Interviewer: The target is an HTH LytTR-type domain-containing protein from Paenibacillus, possibly just one domain of it, and the site is a patch of strands and loops.

The target sequence: MELLGVRVENGKPVGDFDTFSIDDLYFAEAFRPKANHILPLFHTRKGTFTVLTTLDEHYEAFKKYECIKLLDSSVFANIENIEYAKQDGRGAIVYFKDYPKPVYVSRDKKKYIRHLMTKSLL

The starting minibinder, 86 residues long: MSSEKLVKSAIKIIKKDPKKGSDKIVKMLERFVENIEIQFPDDSEALLKIIENAIEKLLNKYSKYFTEKGLKRLEKLKEEAEKLLQ

How do they meet?

Designer: Three binder helices lie against the site, which mixes hydrophobic side chains with charged groups and exposed backbone. All structures and effects on binding here are computed, not measured.

Interviewer: The first candidate is K12I/M28Q/R31D. In helix 1, K12 hydrogen-bonds to target T19. In helix 2, M28 rests on target L4, while R31 touches target T53 and forms a salt bridge with E57. What happens?

Designer: The combination is predicted to weaken binding greatly, and the binder has no reliable placement. With the replacements made together and no contacts to inspect, none can be singled out.

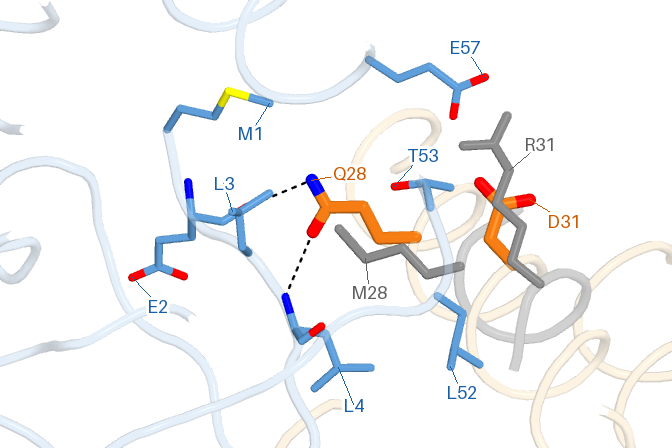
M28Q and R31D near target L4, T53 and E57, with old side chains gray, new ones orange and target residues blue. Only one of the repeated predictions is pictured each time, with dashes for its possible hydrogen bonds; only those that persist from model to model count as bonds in the text.

Interviewer: Back on the starting design, what about R31N alone, which removes the charge facing target E57?

Designer: Predicted binding is about the same. N31 only grazes target L52 and T53, while binder N35 picks up L52 and binder F32 loses target V51. The salt bridge appears dispensable, but the replacement is not kept.

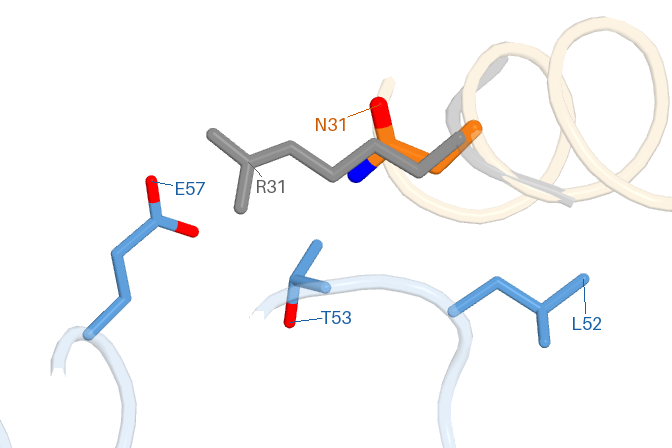
R31N beside target L52, T53 and E57.

Interviewer: L47P changes a helix 3 leucine that sits against target P13 and F17. How does it fare?

Designer: It is computed to be highly unfavorable, with no dependable bound arrangement. Proline lacks the backbone hydrogen that a helix uses for bonding, so it probably distorts helix 3 as well as removing a hydrophobic contact.

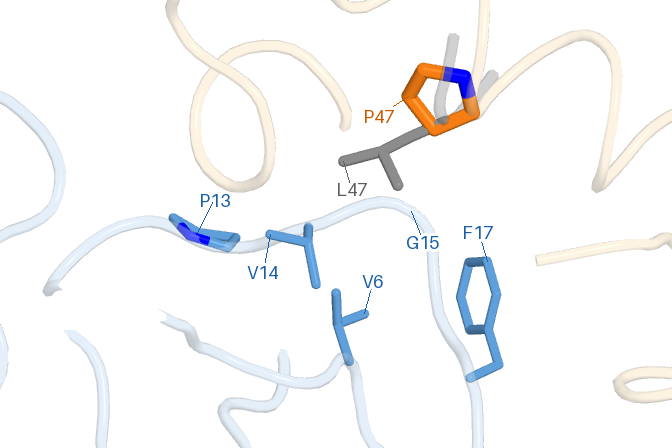
L47P near target V6, P13 and F17.

Interviewer: And I38S, where the helix 2 isoleucine leans on target H37?

Designer: The predicted effect is neutral. Serine hardly reaches H37, and binder F40 gains contact with target L39. The isoleucine seems to contribute little.

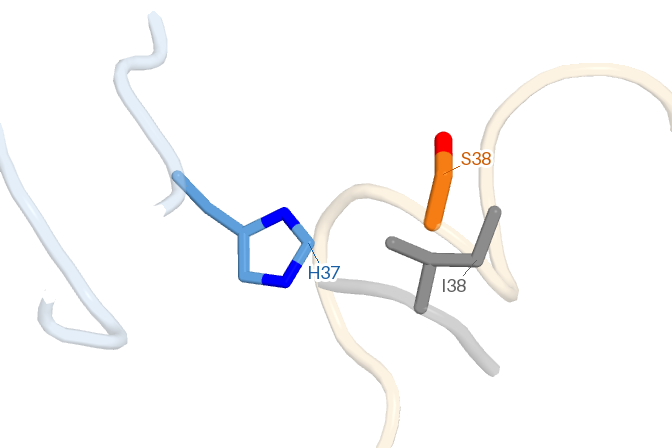
I38S next to target H37.

Interviewer: I50Y puts an aromatic ring in helix 3, where isoleucine covers target G15 and F17. What follows?

Designer: It is predicted to weaken binding, and the binder's position becomes uncertain. Glycine lets a neighboring helix come close to the target backbone, so there may be too little room for tyrosine.

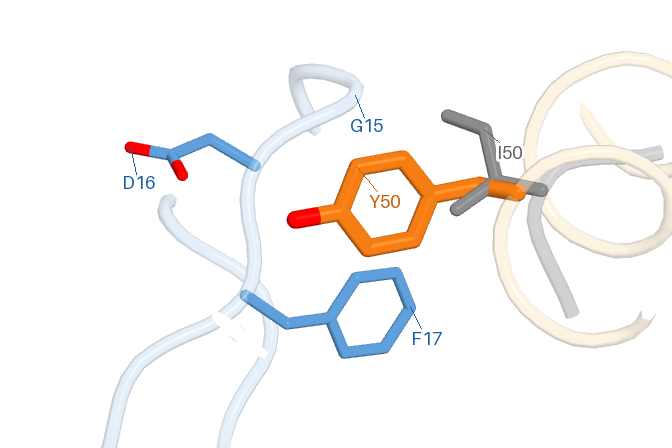
I50Y with target G15, D16 and F17.

Interviewer: What about I36Y, replacing a helix 2 contact with target L52?

Designer: The predicted effect is negative. Y36 finds no lasting partner, binder Q39 loses target H37 and L39, and binder F32 loses target V51. Although binder F32 and F40 now reach target V6, the larger ring seems to unsettle this end of the helix.

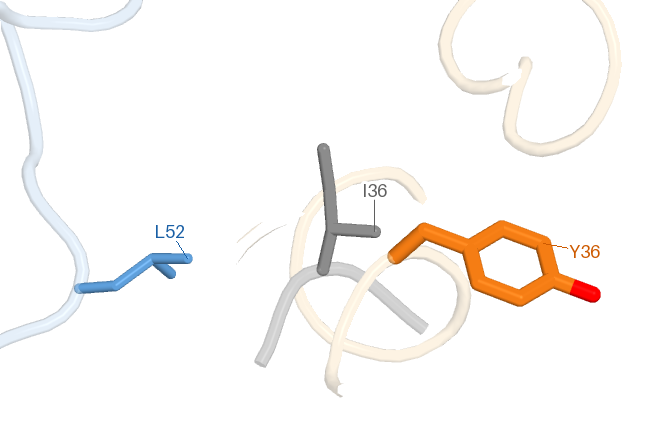
I36Y beside target L52.

Interviewer: Next is M28Q by itself, at the methionine lying on target L4.

Designer: This is predicted to strengthen binding, and it becomes the best design so far. Glutamine keeps the L4 contact and adds a hydrogen bond to the backbone of target V51. It likely helps because it has a similar reach to methionine, with an amide tip that can satisfy exposed backbone.

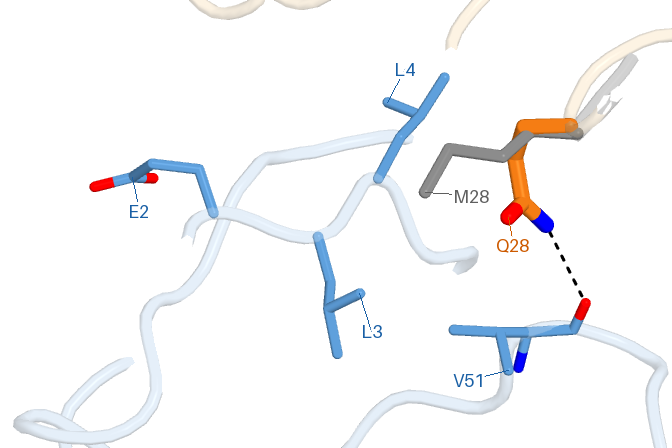
M28Q near target L4 and V51.

Interviewer: On top of M28Q comes L6M/I38E/K49N. L6 in helix 1 touches target L4 and F17, I38 touches target H37, and K49 in helix 3 has no regular target partner.

Designer: That set is computed to be unfavorable. M6 retains F17 but loses L4, E38 just brushes target K34 and H37, and N49 stays out of contact. The hydrogen bonds from binder K12 and Q28 also disappear. Poorer coverage of L4 may contribute, though it is not isolated.

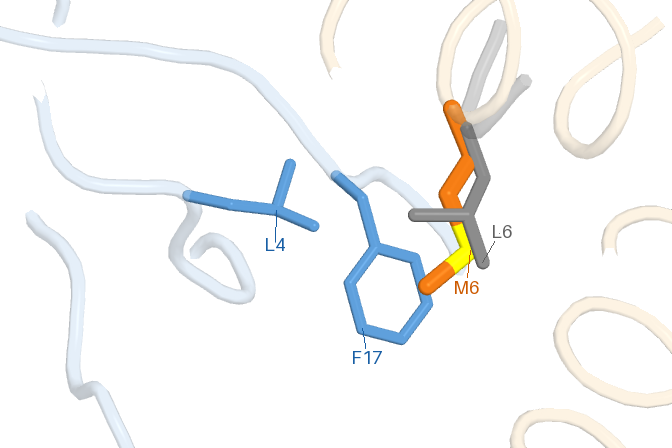
L6M with target L4 and F17.

Interviewer: Then Q28E/P41G/I50S? Q28 contacts target L4 and the V51 backbone, P41 at the start of helix 3 meets target K34, and I50 lies over target G15 and F17.

Designer: Together they are predicted to weaken binding. E28 has no consistent contact, G41 scarcely meets K34, and S50 only skims F17. Charged glutamate cannot donate glutamine's hydrogen bond, and the smaller residues offer less packing surface, so each could play a part.

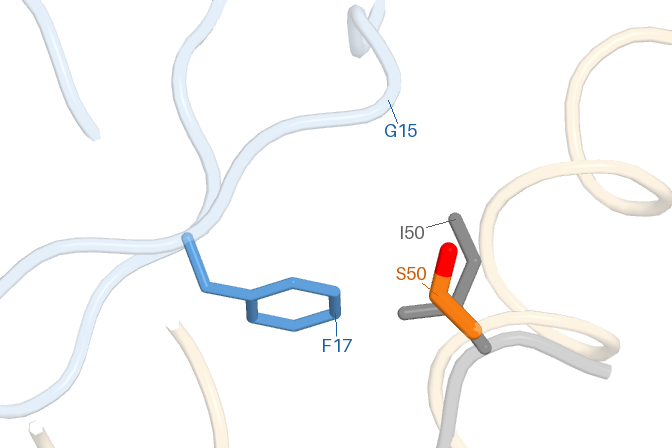
I50S beside target G15 and F17.

Interviewer: How about R31D/I36L/I50W? The old residues meet target T53 and E57, target L52, and target G15 and F17, respectively.

Designer: The predicted effect is strongly negative, and no trustworthy complex emerges. Crowding by tryptophan would agree with the I50Y result, but the other replacements cannot be excluded.

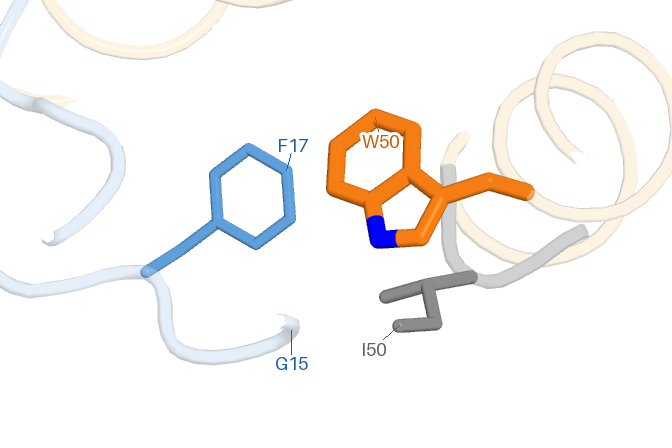
I50W laid onto the earlier design's pose, near target G15 and F17.

Interviewer: L6I/F32I/I38L exchanges hydrophobic residues. L6 touches target L4 and F17, I38 touches target H37, and F32 in helix 2 spans target L4, G5, F17, V51 and L52.

Designer: This candidate is computed to be very unfavorable. I6 and L38 keep their partners, but I32 holds only L52. Helix 1 contacts also rearrange, costing binder K5 its salt bridge to target D18. I suspect isoleucine cannot fill the space the phenyl ring spans, although F32I is not tested alone.

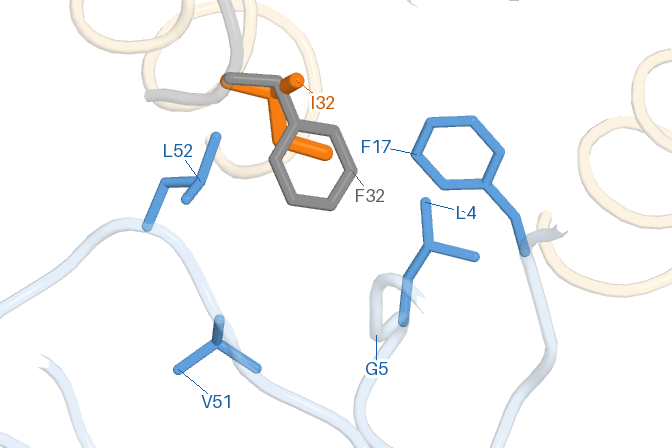
F32I among target L4, G5, F17, V51 and L52.

Interviewer: Q39I changes a glutamine at the end of helix 2 that lies against target L39 and L52. What is the result?

Designer: The predicted effect is positive, so Q39I joins M28Q in the best design so far. Isoleucine keeps those partners and adds target P33 and H37, while binder N35 gains target L52. A branched hydrophobic side chain probably suits this largely nonpolar corner better than an amide.

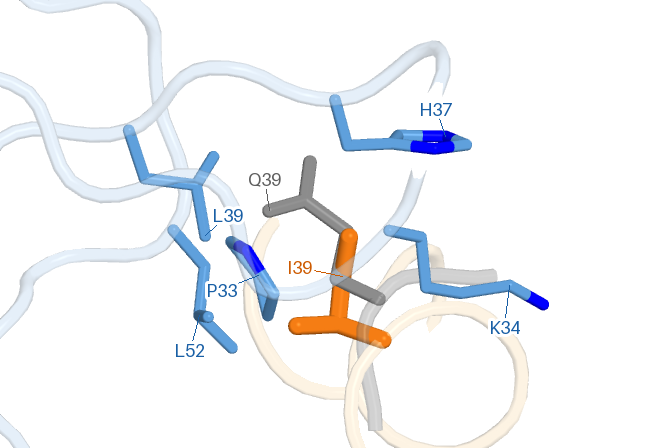
Q39I with target P33, H37, L39 and L52.

Interviewer: Now I13L/I25Y/I51V. I13 in helix 1 contacts target E2, L3, L4 and T19, I25 in helix 2 grazes L4, and I51 in helix 3 rests on target F17.

Designer: These are predicted to weaken binding sharply. L13 loses steady contact, Y25 still only grazes L4, and V51 hardly reaches F17. Binder S2 and K12 lose their hydrogen bonds too. The fit may depend on exact side-chain shape, but the blame cannot be divided.

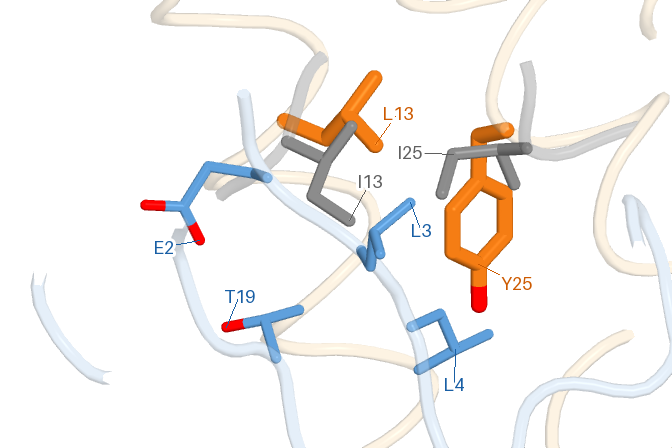
I13L and I25Y near target E2, L3, L4 and T19.

Interviewer: What of S2R/R31D/D43E? S2 in helix 1 hydrogen-bonds to the backbone of target G15, R31 meets target T53 and E57, and D43 in helix 3 touches target P13.

Designer: The combination is computed to be favorable and is carried forward whole. R2 keeps the hydrogen bond and also lies against G15. D31 retains T53 without the salt bridge, and E43 reaches target K12 as well as P13. Binder Q28 moves its hydrogen bond to the backbone of target L4, and binder F32 adds target V6. The longer side chains at 2 and 43 may extend the packing, but no replacement earns individual credit.

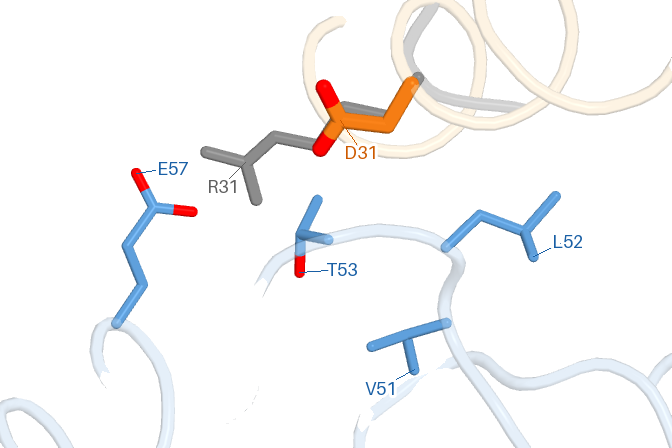
R31D near target V51, L52, T53 and E57.

Interviewer: From there, D31Y replaces the aspartate resting on target T53.

Designer: Predicted binding hardly moves, so D31 stays. Tyrosine keeps T53 and hydrogen-bonds to target E57. As with R31N, the suggestion is that engaging E57 matters little.

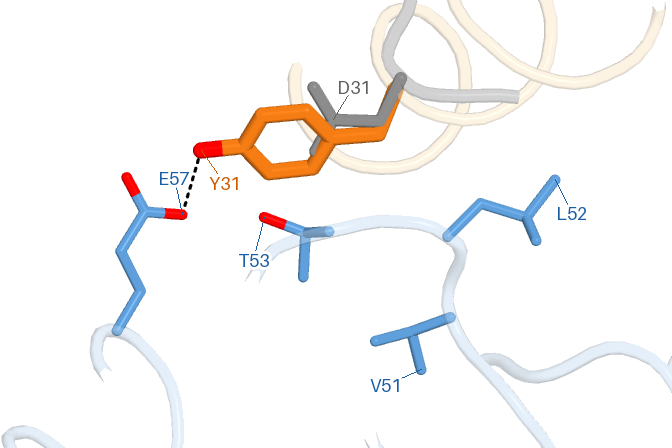
D31Y beside target T53 and E57.

Interviewer: And I39K, where isoleucine now contacts target P33, H37 and L39?

Designer: It is predicted to weaken binding. Lysine keeps H37 and L39 but loses P33, and the backbone hydrogen bond from binder I38 to target K34 goes. Both lysine and glutamine trail isoleucine here, which points to a preference for a nonpolar side chain.

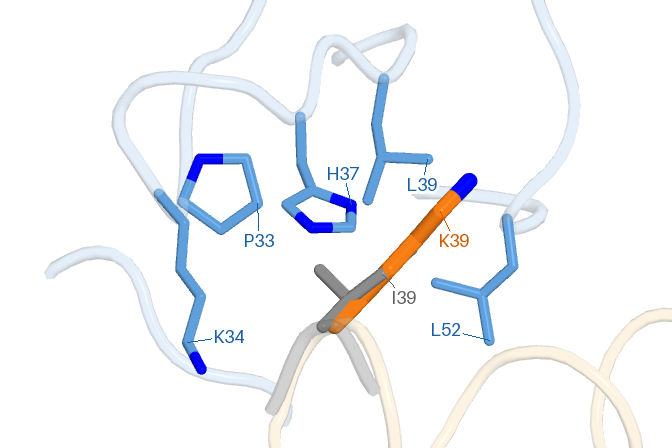
I39K with target P33, K34, H37 and L39.

Interviewer: S9A removes the hydroxyl from a helix 1 serine that touches target D18. Does it matter?

Designer: The computed result is essentially unchanged, and serine stays. Alanine touches D18 too, so the hydroxyl appears to add little.

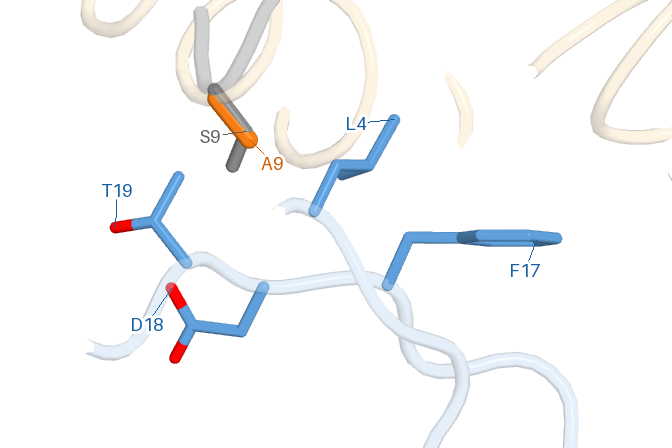
S9A near target F17, D18 and T19.

Interviewer: Consider S9V/F40K/L47N. S9 meets target D18, F40 in the loop after helix 2 nestles among target P13, F31, P33, L39 and L52, and L47 covers target P13 and F17.

Designer: A large negative effect is predicted, with no credible docking. Burying a charge and an amide against hydrophobic surfaces is a plausible cause, though valine at position 9 could also contribute.

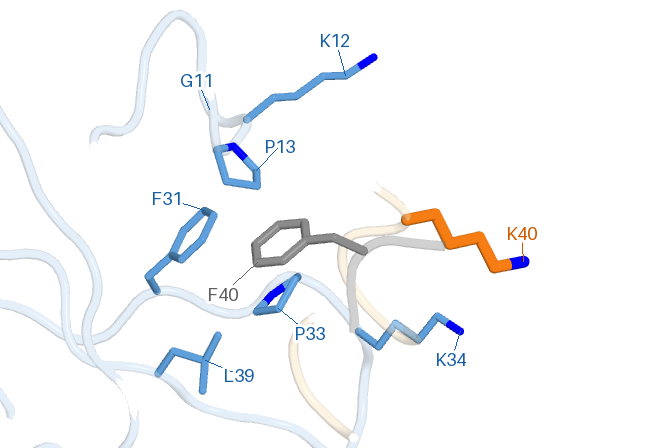
F40K among target P13, F31, P33 and L39.

Interviewer: What does S9W do alone, at that same serine beside target D18?

Designer: It is computed to be strongly unfavorable. Tryptophan contacts target E2, L4 and T19 and hydrogen-bonds to the E2 backbone. However, binder R2 loses its packing against target G15, binder K5 its salt bridge to target D16, and binder K12 its hydrogen bond to T19. The bulky ring probably displaces helix 1, at a cost its new contacts do not repay.

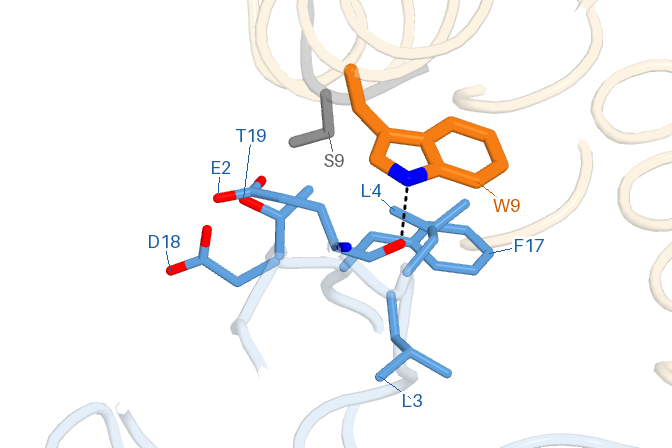
S9W with target E2, L4, D18 and T19.

Interviewer: Which design is best overall?

Designer: The one carrying S2R/M28Q/R31D/Q39I/D43E. Together these are predicted to strengthen binding greatly over the start, and the interface is modelled with confidence.

Its sequence: MRSEKLVKSAIKIIKKDPKKGSDKIVKQLEDFVENIEIIFPDESEALLKIIENAIEKLLNKYSKYFTEKGLKRLEKLKEEAEKLLQ

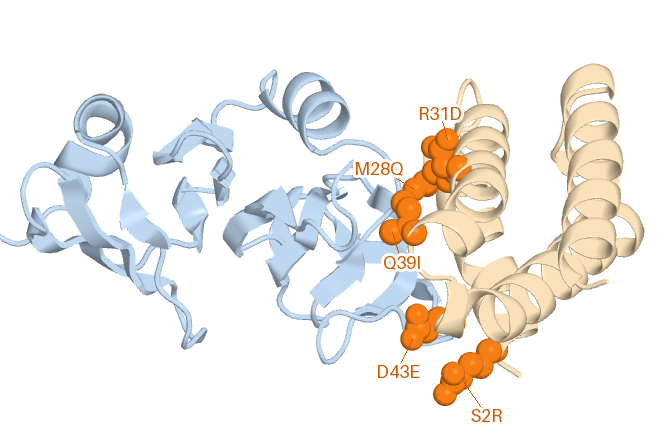
The whole final complex, with the target pale blue, the binder pale orange and side chains that differ from the start as orange spheres.

Interviewer: So what does this target want from a binder?

Designer: The predictions favor a closely fitted hydrophobic center. Binder F32 spans target L4, F17, V51 and L52, while binder F40 fills the patch around target P13, F31 and P33. Aliphatic binder residues L6, I13, I36, L47, I50 and I51 surround them, although much of that evidence comes from combined replacements.

The clearest individual gains are glutamine at binder position 28, which can bond to target backbone, and isoleucine at 39, against target P33, H37 and L39. Binder R2, D31 and E43 are favored as a set, and the best design preserves the polar contacts of binder K5, K12 and K16. Binder position 9 appears to need a small side chain, whereas 31 and 38 tolerate change.

The predictions argue against large rings at binder positions 9, 36 and 50, proline at 47 and lysine at 39, and, less directly, against shrinking F32 or making F40 and L47 polar.